The target is a VacJ-like protein from Neisseriaceae.

Target sequence: MYFVDRTAVVLKPTARFLEWLKSTDENMPDLTIEQLRANCSVFLVPQFDEPEAVVSYFDERYRQIFEAELAGWDIDKDKWPQDMGLKAFWEFFDIEIHDIVLNMEEAELNITPVFDNMM

Starting nanobody, numbered sequentially like the target: QVQLQESGGGLVQAGGSLRLSCATSTHLSDLNAMAWFRQAPGKEREFVAVLNLLIGKTDYANSVKNRFTISRDNAKNTVYLQMNSLKPEDTAVYYCAASNRPRFLFLEAAYGNWGQGTQVTVSS

The two are predicted to dock like this:
Amino acid sequence: MYFVDRTAVVLKPTARFLEWLKSTDENMPDLTIEQLRANCSVFLVPQFDEPEAVVSYFDERYRQIFEAELAGWDIDKDKWPQDMGLKAFWEFFDIEIHDIVLNMEEAELNITPVFDNMM
Amino acid sequence: QVQLQESGGGLVQAGGSLRLSCATSTHLSDLNAMAWFRQAPGKEREFVAVLNLLIGKTDYANSVKNRFTISRDNAKNTVYLQMNSLKPEDTAVYYCAASNRPRFLFLEAAYGNWGQGTQVTVSS
Repeated sequence: MYFVDRTAVVLKPTARFLEWLKSTDENMPDLTIEQLRANCSVFLVPQFDEPEAVVSYFDERYRQIFEAELAGWDIDKDKWPQDMGLKAFWEFFDIEIHDIVLNMEEAELNITPVFDNMM
Repeated sequence: QVQLQESGGGLVQAGGSLRLSCATSTHLSDLNAMAWFRQAPGKEREFVAVLNLLIGKTDYANSVKNRFTISRDNAKNTVYLQMNSLKPEDTAVYYCAASNRPRFLFLEAAYGNWGQGTQVTVSS
């Protein structure tokens, strides 16, 4: 068991995100917010002394994170929201911060670039 | 463990069409997604198309969008890739893959079950 020098941030989609997701396909099943939140993205970020620094970390990188989350559901950029500003980002997502991350495995993490595989 | 069997590959002239099939050993309702990837010689395996079986959404790589169509037949537990307007650059081994992950289905890492591949060769 290994302590990881990262903070885990759960990015929780909101009702606004669900509204967008349903707009991408008229034939989509009747998804609930609970179903959408059943498997949230977890972002490994640097450890900070204050929770406000985590918010600032996301503020500075929000566009990349927003695009990754949208692409996780629909890679067609024509389907993405017209307004992708910082205010919209915080309407689409809430965060949950977890400062203790424990890796149970001996093997190193495999990593794959997200954006290189989107296109 | 889900077993996947591709078929329908072959040689075709540029501008032609092929339909690939991927039969699964389980009901499609037991899976979250089925996808096609391809690998040309000397290149990394790349995403082609995905059917998200949970929500019914399809996604396509830009290079195949509007030419390829992914579809399913639940009664046969089979997913298809209809390939139209084929180009020499579509020449590759095509792999079927299955996942129980709900998102990021364009990533090769999202898939734990793979077929053996079927060769598609497009001549000019």

Every structure and binding outcome here is a computational prediction, and none comes from an assay.

The first swap was R103F, in the binder's CDR3. R103 formed a salt bridge with target E69, hydrogen-bonded to S41 and the N39 backbone, and lay against W73. In this variant, the predicted interaction was greatly weakened. No reliable bound arrangement emerged, probably because phenylalanine could supply none of those polar bonds.

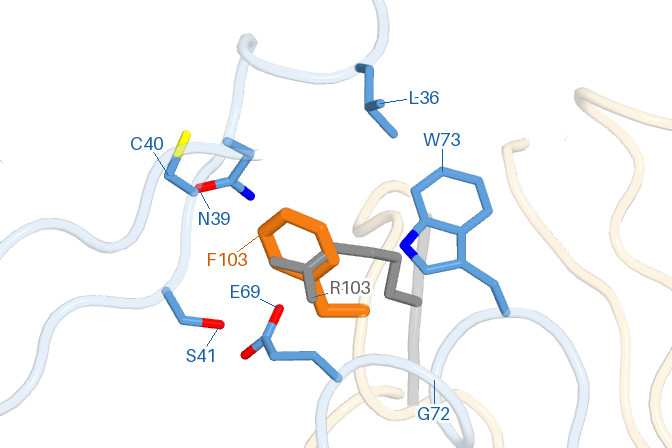
R103F near target N39, S41, E69 and W73, with the old side chain gray, the new one orange and target residues blue. Dashes in these pictures mark polar contacts in a single prediction; some don't hold up in repeat predictions, and the text doesn't count them.

R103P replaced the same arginine, with its three polar partners, by proline. The computed verdict was strongly unfavorable. Proline only grazed target S41, E69 and G72, and binder K65 lost its salt bridge to target D76. The short ring apparently could not match arginine's reach or charge.

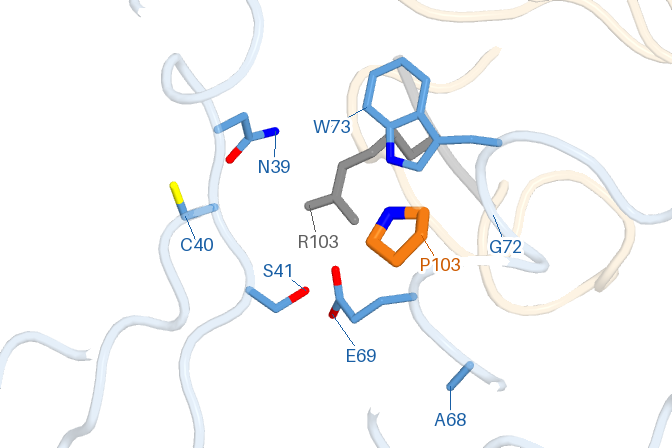
R103P near target N39, S41, E69 and G72.

F106M changed a CDR3 ring that rested against target A71, I75, N117 and M118. It appeared detrimental to predicted binding. Methionine retained only I75 and M118, suggesting that a broad ring covered this mostly nonpolar patch better than a flexible chain.

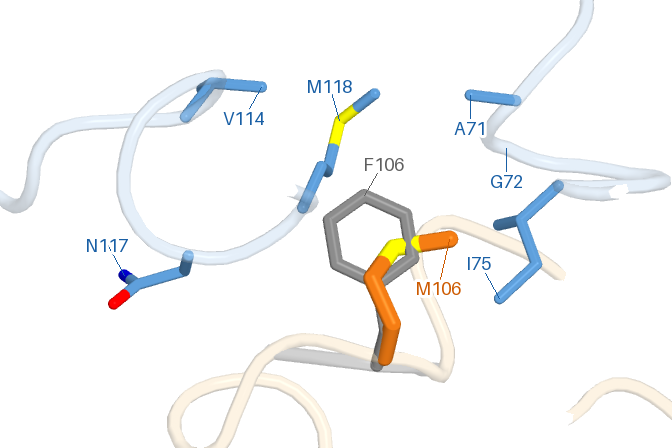
F106M near target A71, I75, N117 and M118.

In CDR2, K57 hydrogen-bonded to target T24, touched M28 and formed a salt bridge with D74, while sitting near the like-charged K79. Under K57W, modelled binding was much worse. Tryptophan bonded to target D25 and touched I75, but binder I55, F106 and L107 all lost contacts. Its bulk may have displaced both loops.

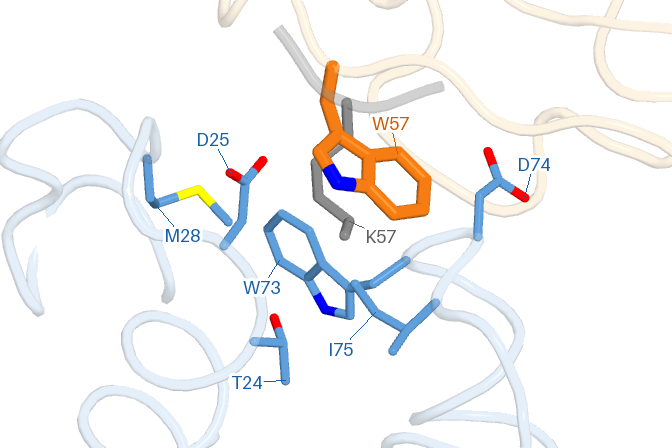
K57W near target T24, D25, D74 and I75.

Binder I55, also in CDR2, nestled among target M28, P29, L31 and W73. Introduced into the working design, I55Q produced a predicted loss in binding. Glutamine merely brushed M28, and its polar amide was probably a poor match for these hydrophobic neighbors.

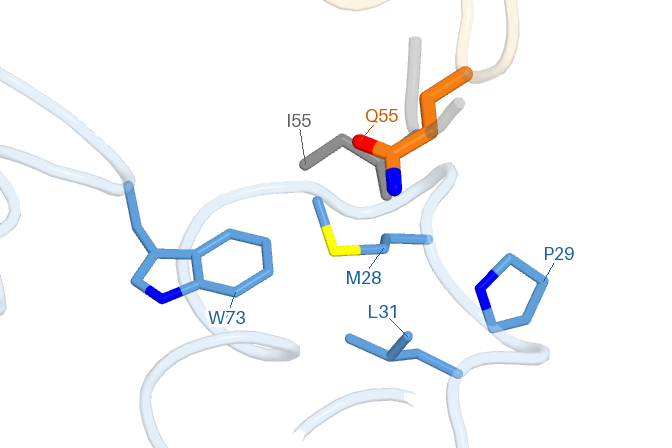
I55Q near target M28, P29, L31 and W73.

D59K reversed a CDR2 charge. D59 touched target I75 and hydrogen-bonded to its backbone, but lay near the negative D74. The predicted interaction was roughly preserved, and the swap was not kept. Lysine touched D74 and gave up I75, while binder K57 switched its salt bridge to target D25. Relief of repulsion may have offset the lost contacts.

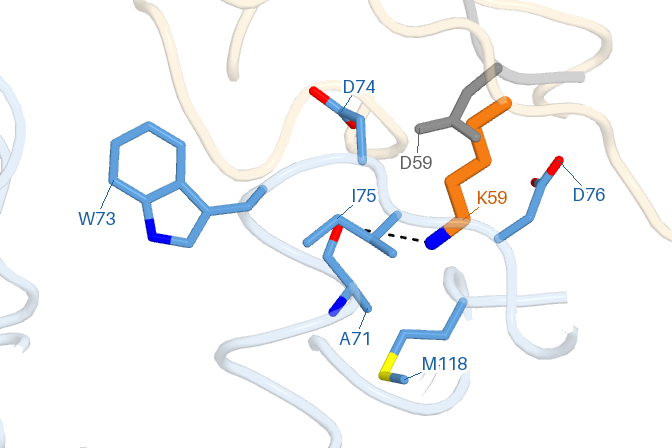
D59K near target D74, I75 and D76.

F104G removed a CDR3 side chain that contacted target A68, G72 and V114, at a position with a backbone-to-backbone hydrogen bond to G72. The computed verdict was strongly unfavorable. No dependable complex was modelled, perhaps because glycine both vacated the patch and loosened the loop.

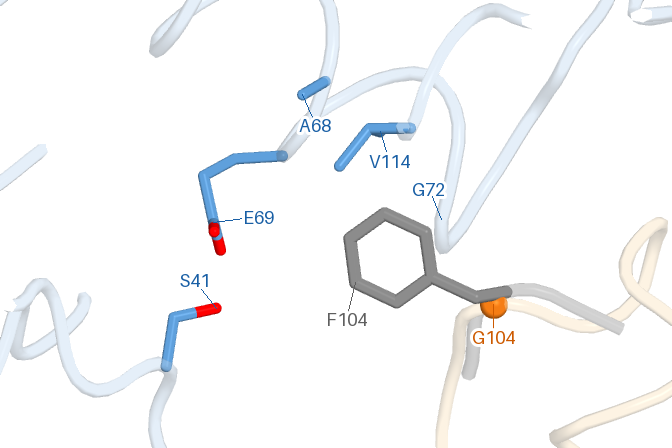
F104G near target A68, G72 and V114.

One variant combined K57S, F104D and A109T. K57 had engaged target T24, M28 and D74, F104 had covered A68, G72 and V114, and A109 in CDR3 had skimmed T112. The set appeared detrimental to predicted binding. Serine just reached target D25, aspartate kept only the G72 backbone bond, and threonine made no lasting contact. Losing the ring was a plausible cause, though no swap was isolated.

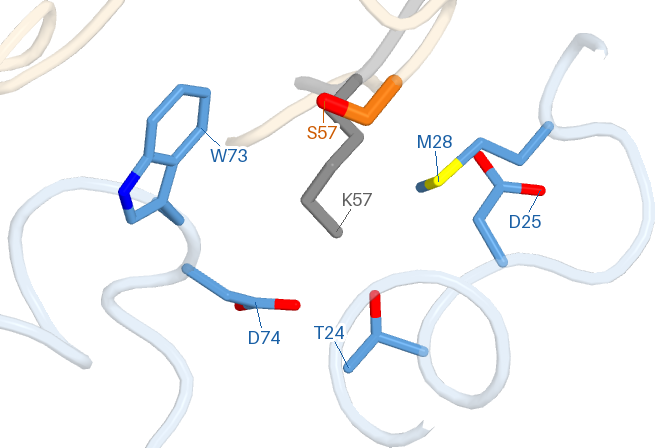
K57S near target T24, D25, M28 and D74.

D59N put a neutral amide in place of the aspartate that held target I75 beside D74. Under this swap, modelled binding was better, and the variant became the working design. Asparagine kept both interactions with I75 and added a hydrogen bond to D74. It likely turned a repelling neighbor into a partner without changing shape.

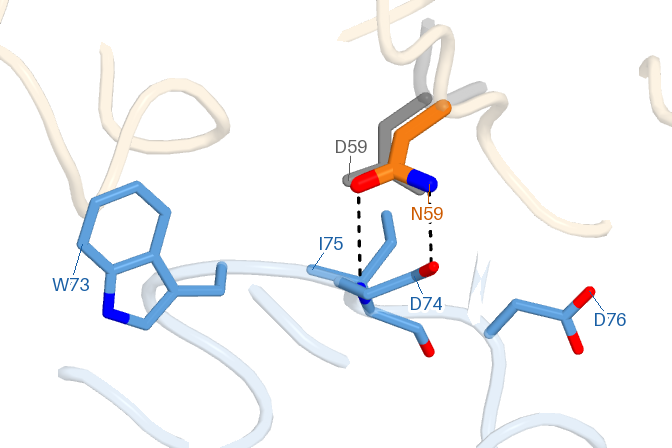
D59N near target D74 and I75.

L54Y, P102K and F106Y came together. L54 in CDR2 grazed target P29, P102 in CDR3 touched N39, and F106 now covered A71, I75, V114, N117 and M118. The trio produced a predicted gain in binding and was carried forward. Y54 met target Q35 and W73 and bonded to the Q35 backbone, while K102 made only glancing contacts. Y106 kept A71, I75 and M118 and bonded to the V114 backbone. Either tyrosine may have helped by pairing a ring with a hydroxyl, but the credit could not be divided.

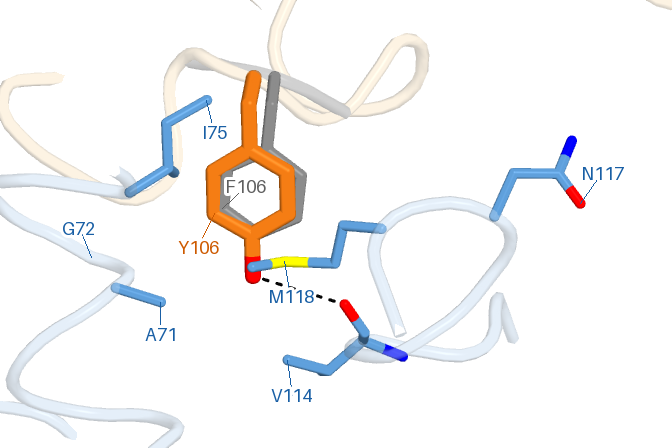
F106Y near target A71, I75, V114 and M118.

R103P was tried in this new background, where arginine still engaged target N39, S41, E69 and W73. The predicted interaction was greatly weakened. Proline only brushed W73, and binder Y54 and N59 each lost a hydrogen bond. The earlier gains apparently could not replace arginine's network.

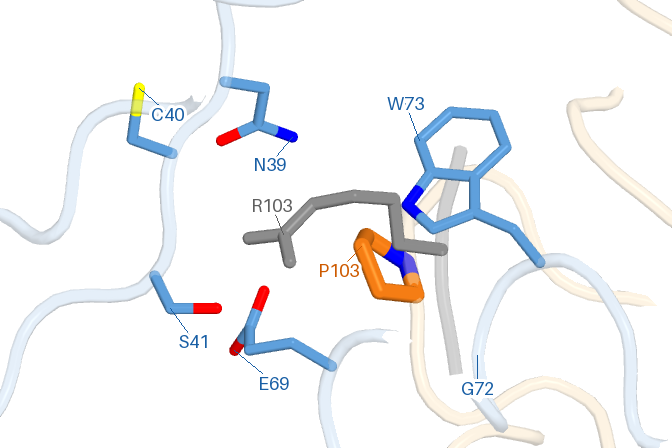
R103P near target N39, S41, E69 and W73.

F104L placed a smaller hydrophobic side chain where the ring met target A68, G72 and V114. The computed verdict was unfavorable. Leucine kept its contact and backbone bond with G72 but missed A68 and V114, so hydrophobicity without the ring's span seemed insufficient.

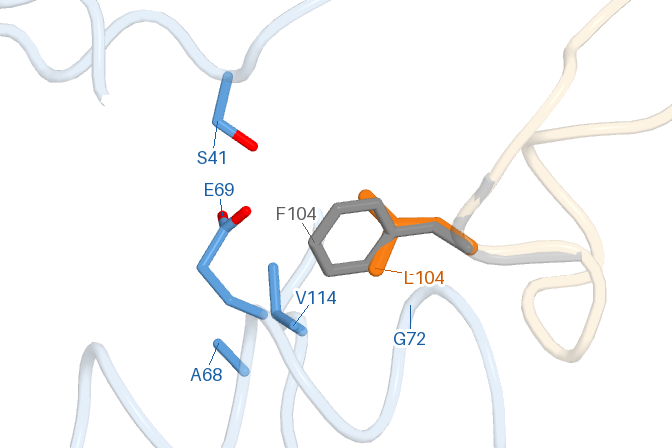
F104L near target A68, G72 and V114.

L107F enlarged a CDR3 residue that leaned on target V114. It appeared detrimental to predicted binding. The ring reached target N117 and M118 instead, and binder F104 and Y106 also lost their hold on V114. The added bulk may have nudged the loop aside.

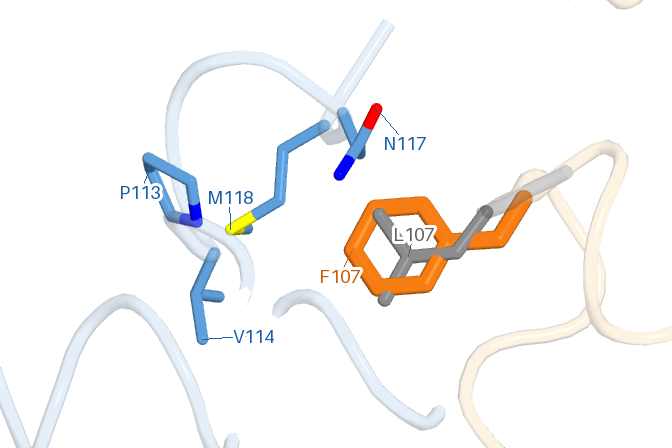
L107F near target V114, N117 and M118.

K102Y, R103S and A109Y changed CDR3 together. K102 skimmed target A38, N39 and W73, R103 bonded to N39, S41 and E69, and A109 touched T112. Under these swaps, modelled binding was much worse. Y102 met target N39, S103 bonded to W73 and the G72 backbone, and Y109 found no stable partner. Losing arginine's network was the likeliest cause, given the single swaps at 103.

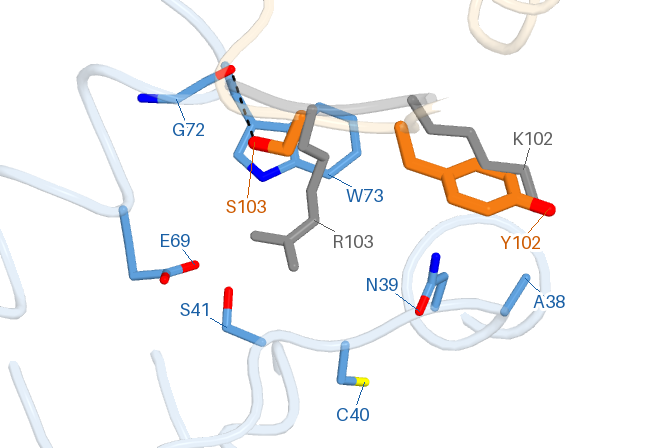
R103S and K102Y near target N39, S41, E69 and W73.

Binder I55 by now contacted target L31 and W73. Introduced into the working design, I55Y produced essentially no net change in predicted binding and was set aside. Tyrosine kept both contacts, although binder Y54 lost its bond to target Q35. The site seemed to tolerate a larger side chain with enough nonpolar surface.

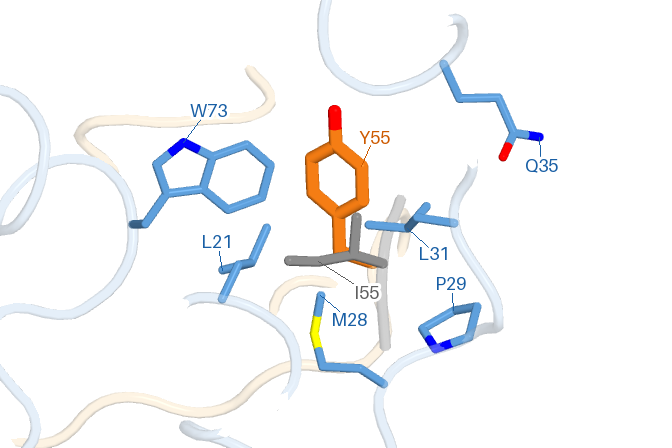
I55Y near target L31, Q35 and W73.

K57T shortened the lysine that touched target L21 and M28, bonded to T24 and D74, and sat near K79. The predicted interaction was strengthened, and this variant became the working design. Threonine touched only target D25, and binder Y54 lost its bond to Q35, so the contacts did not explain the gain. Removing a flexible, positive side chain near target K79 may have helped.

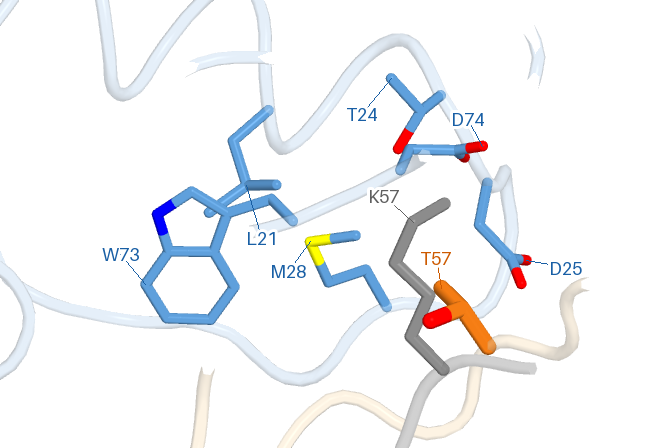
K57T near target T24, D25, M28 and D74.

I55F, T57R and R103F were combined. I55 lay against target M28 and W73, T57 touched D25, and R103 held N39, S41 and E69. The computed verdict was strongly unfavorable. F55 met target L31, N39 and W73, and R57 bonded to T24 and D74, but F103 made no polar bonds. R103F had been very costly alone, making it the probable main cause.

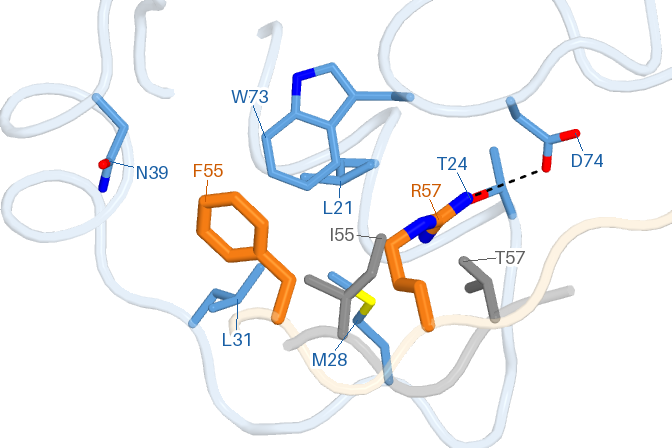
I55F and T57R near target T24, L31, W73 and D74.

N59A trimmed the asparagine that hydrogen-bonded to target D74 and the I75 backbone. It appeared highly detrimental to predicted binding. Alanine scarcely reached either residue, suggesting that removing the original negative charge was not enough and that the amide's own contacts mattered.

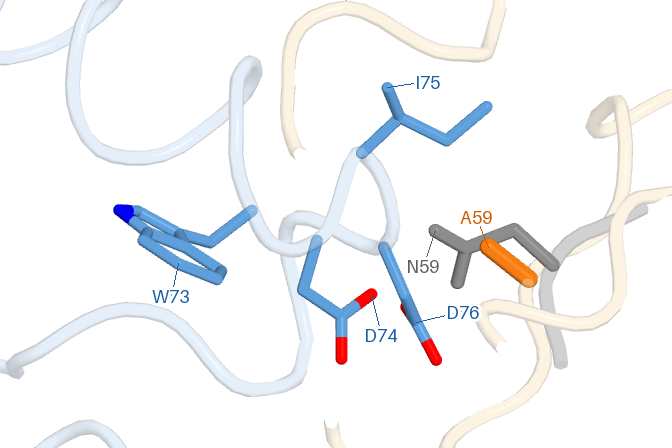
N59A near target D74 and I75.

The best design carried L54Y, K57T, D59N, P102K and F106Y. It had a confidently modelled interface and was predicted to bind far better than the starting nanobody.

Final sequence: QVQLQESGGGLVQAGGSLRLSCATSTHLSDLNAMAWFRQAPGKEREFVAVLNLYIGTTNYANSVKNRFTISRDNAKNTVYLQMNSLKPEDTAVYYCAASNRKRFLYLEAAYGNWGQGTQVTVSS

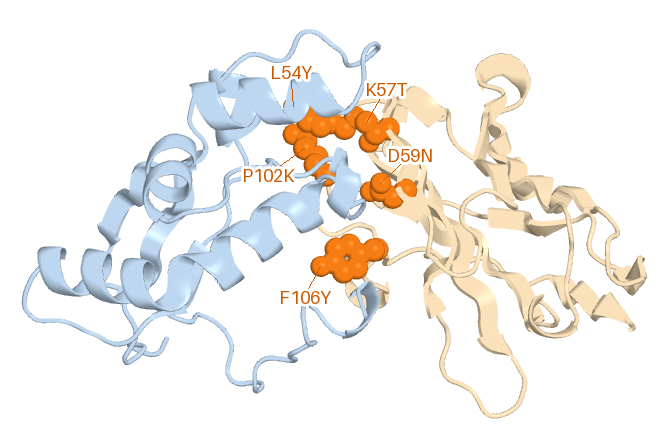
The final complex, with the target pale blue, the binder pale orange and side chains that differ from the start as orange spheres.

Against this target, the predictions favor a CDR3 anchored by arginine at 103, reaching target N39, S41 and E69. They favor aromatic rings beside it: phenylalanine at 104 over target A68, G72 and V114, and a ring at 106 over A71, I75 and M118. Leucine suits 107 better than phenylalanine.

In CDR2, they favor nonpolar surface at 55 against target W73, a compact threonine at 57 near D25, and asparagine at 59 to bond with D74 and the I75 backbone. The tyrosines at 54 and 106 and lysine at 102 are supported only as a group. The changes to avoid are replacing R103, giving up the rings at 104 or 106, and placing glutamine at 55, tryptophan at 57 or alanine at 59.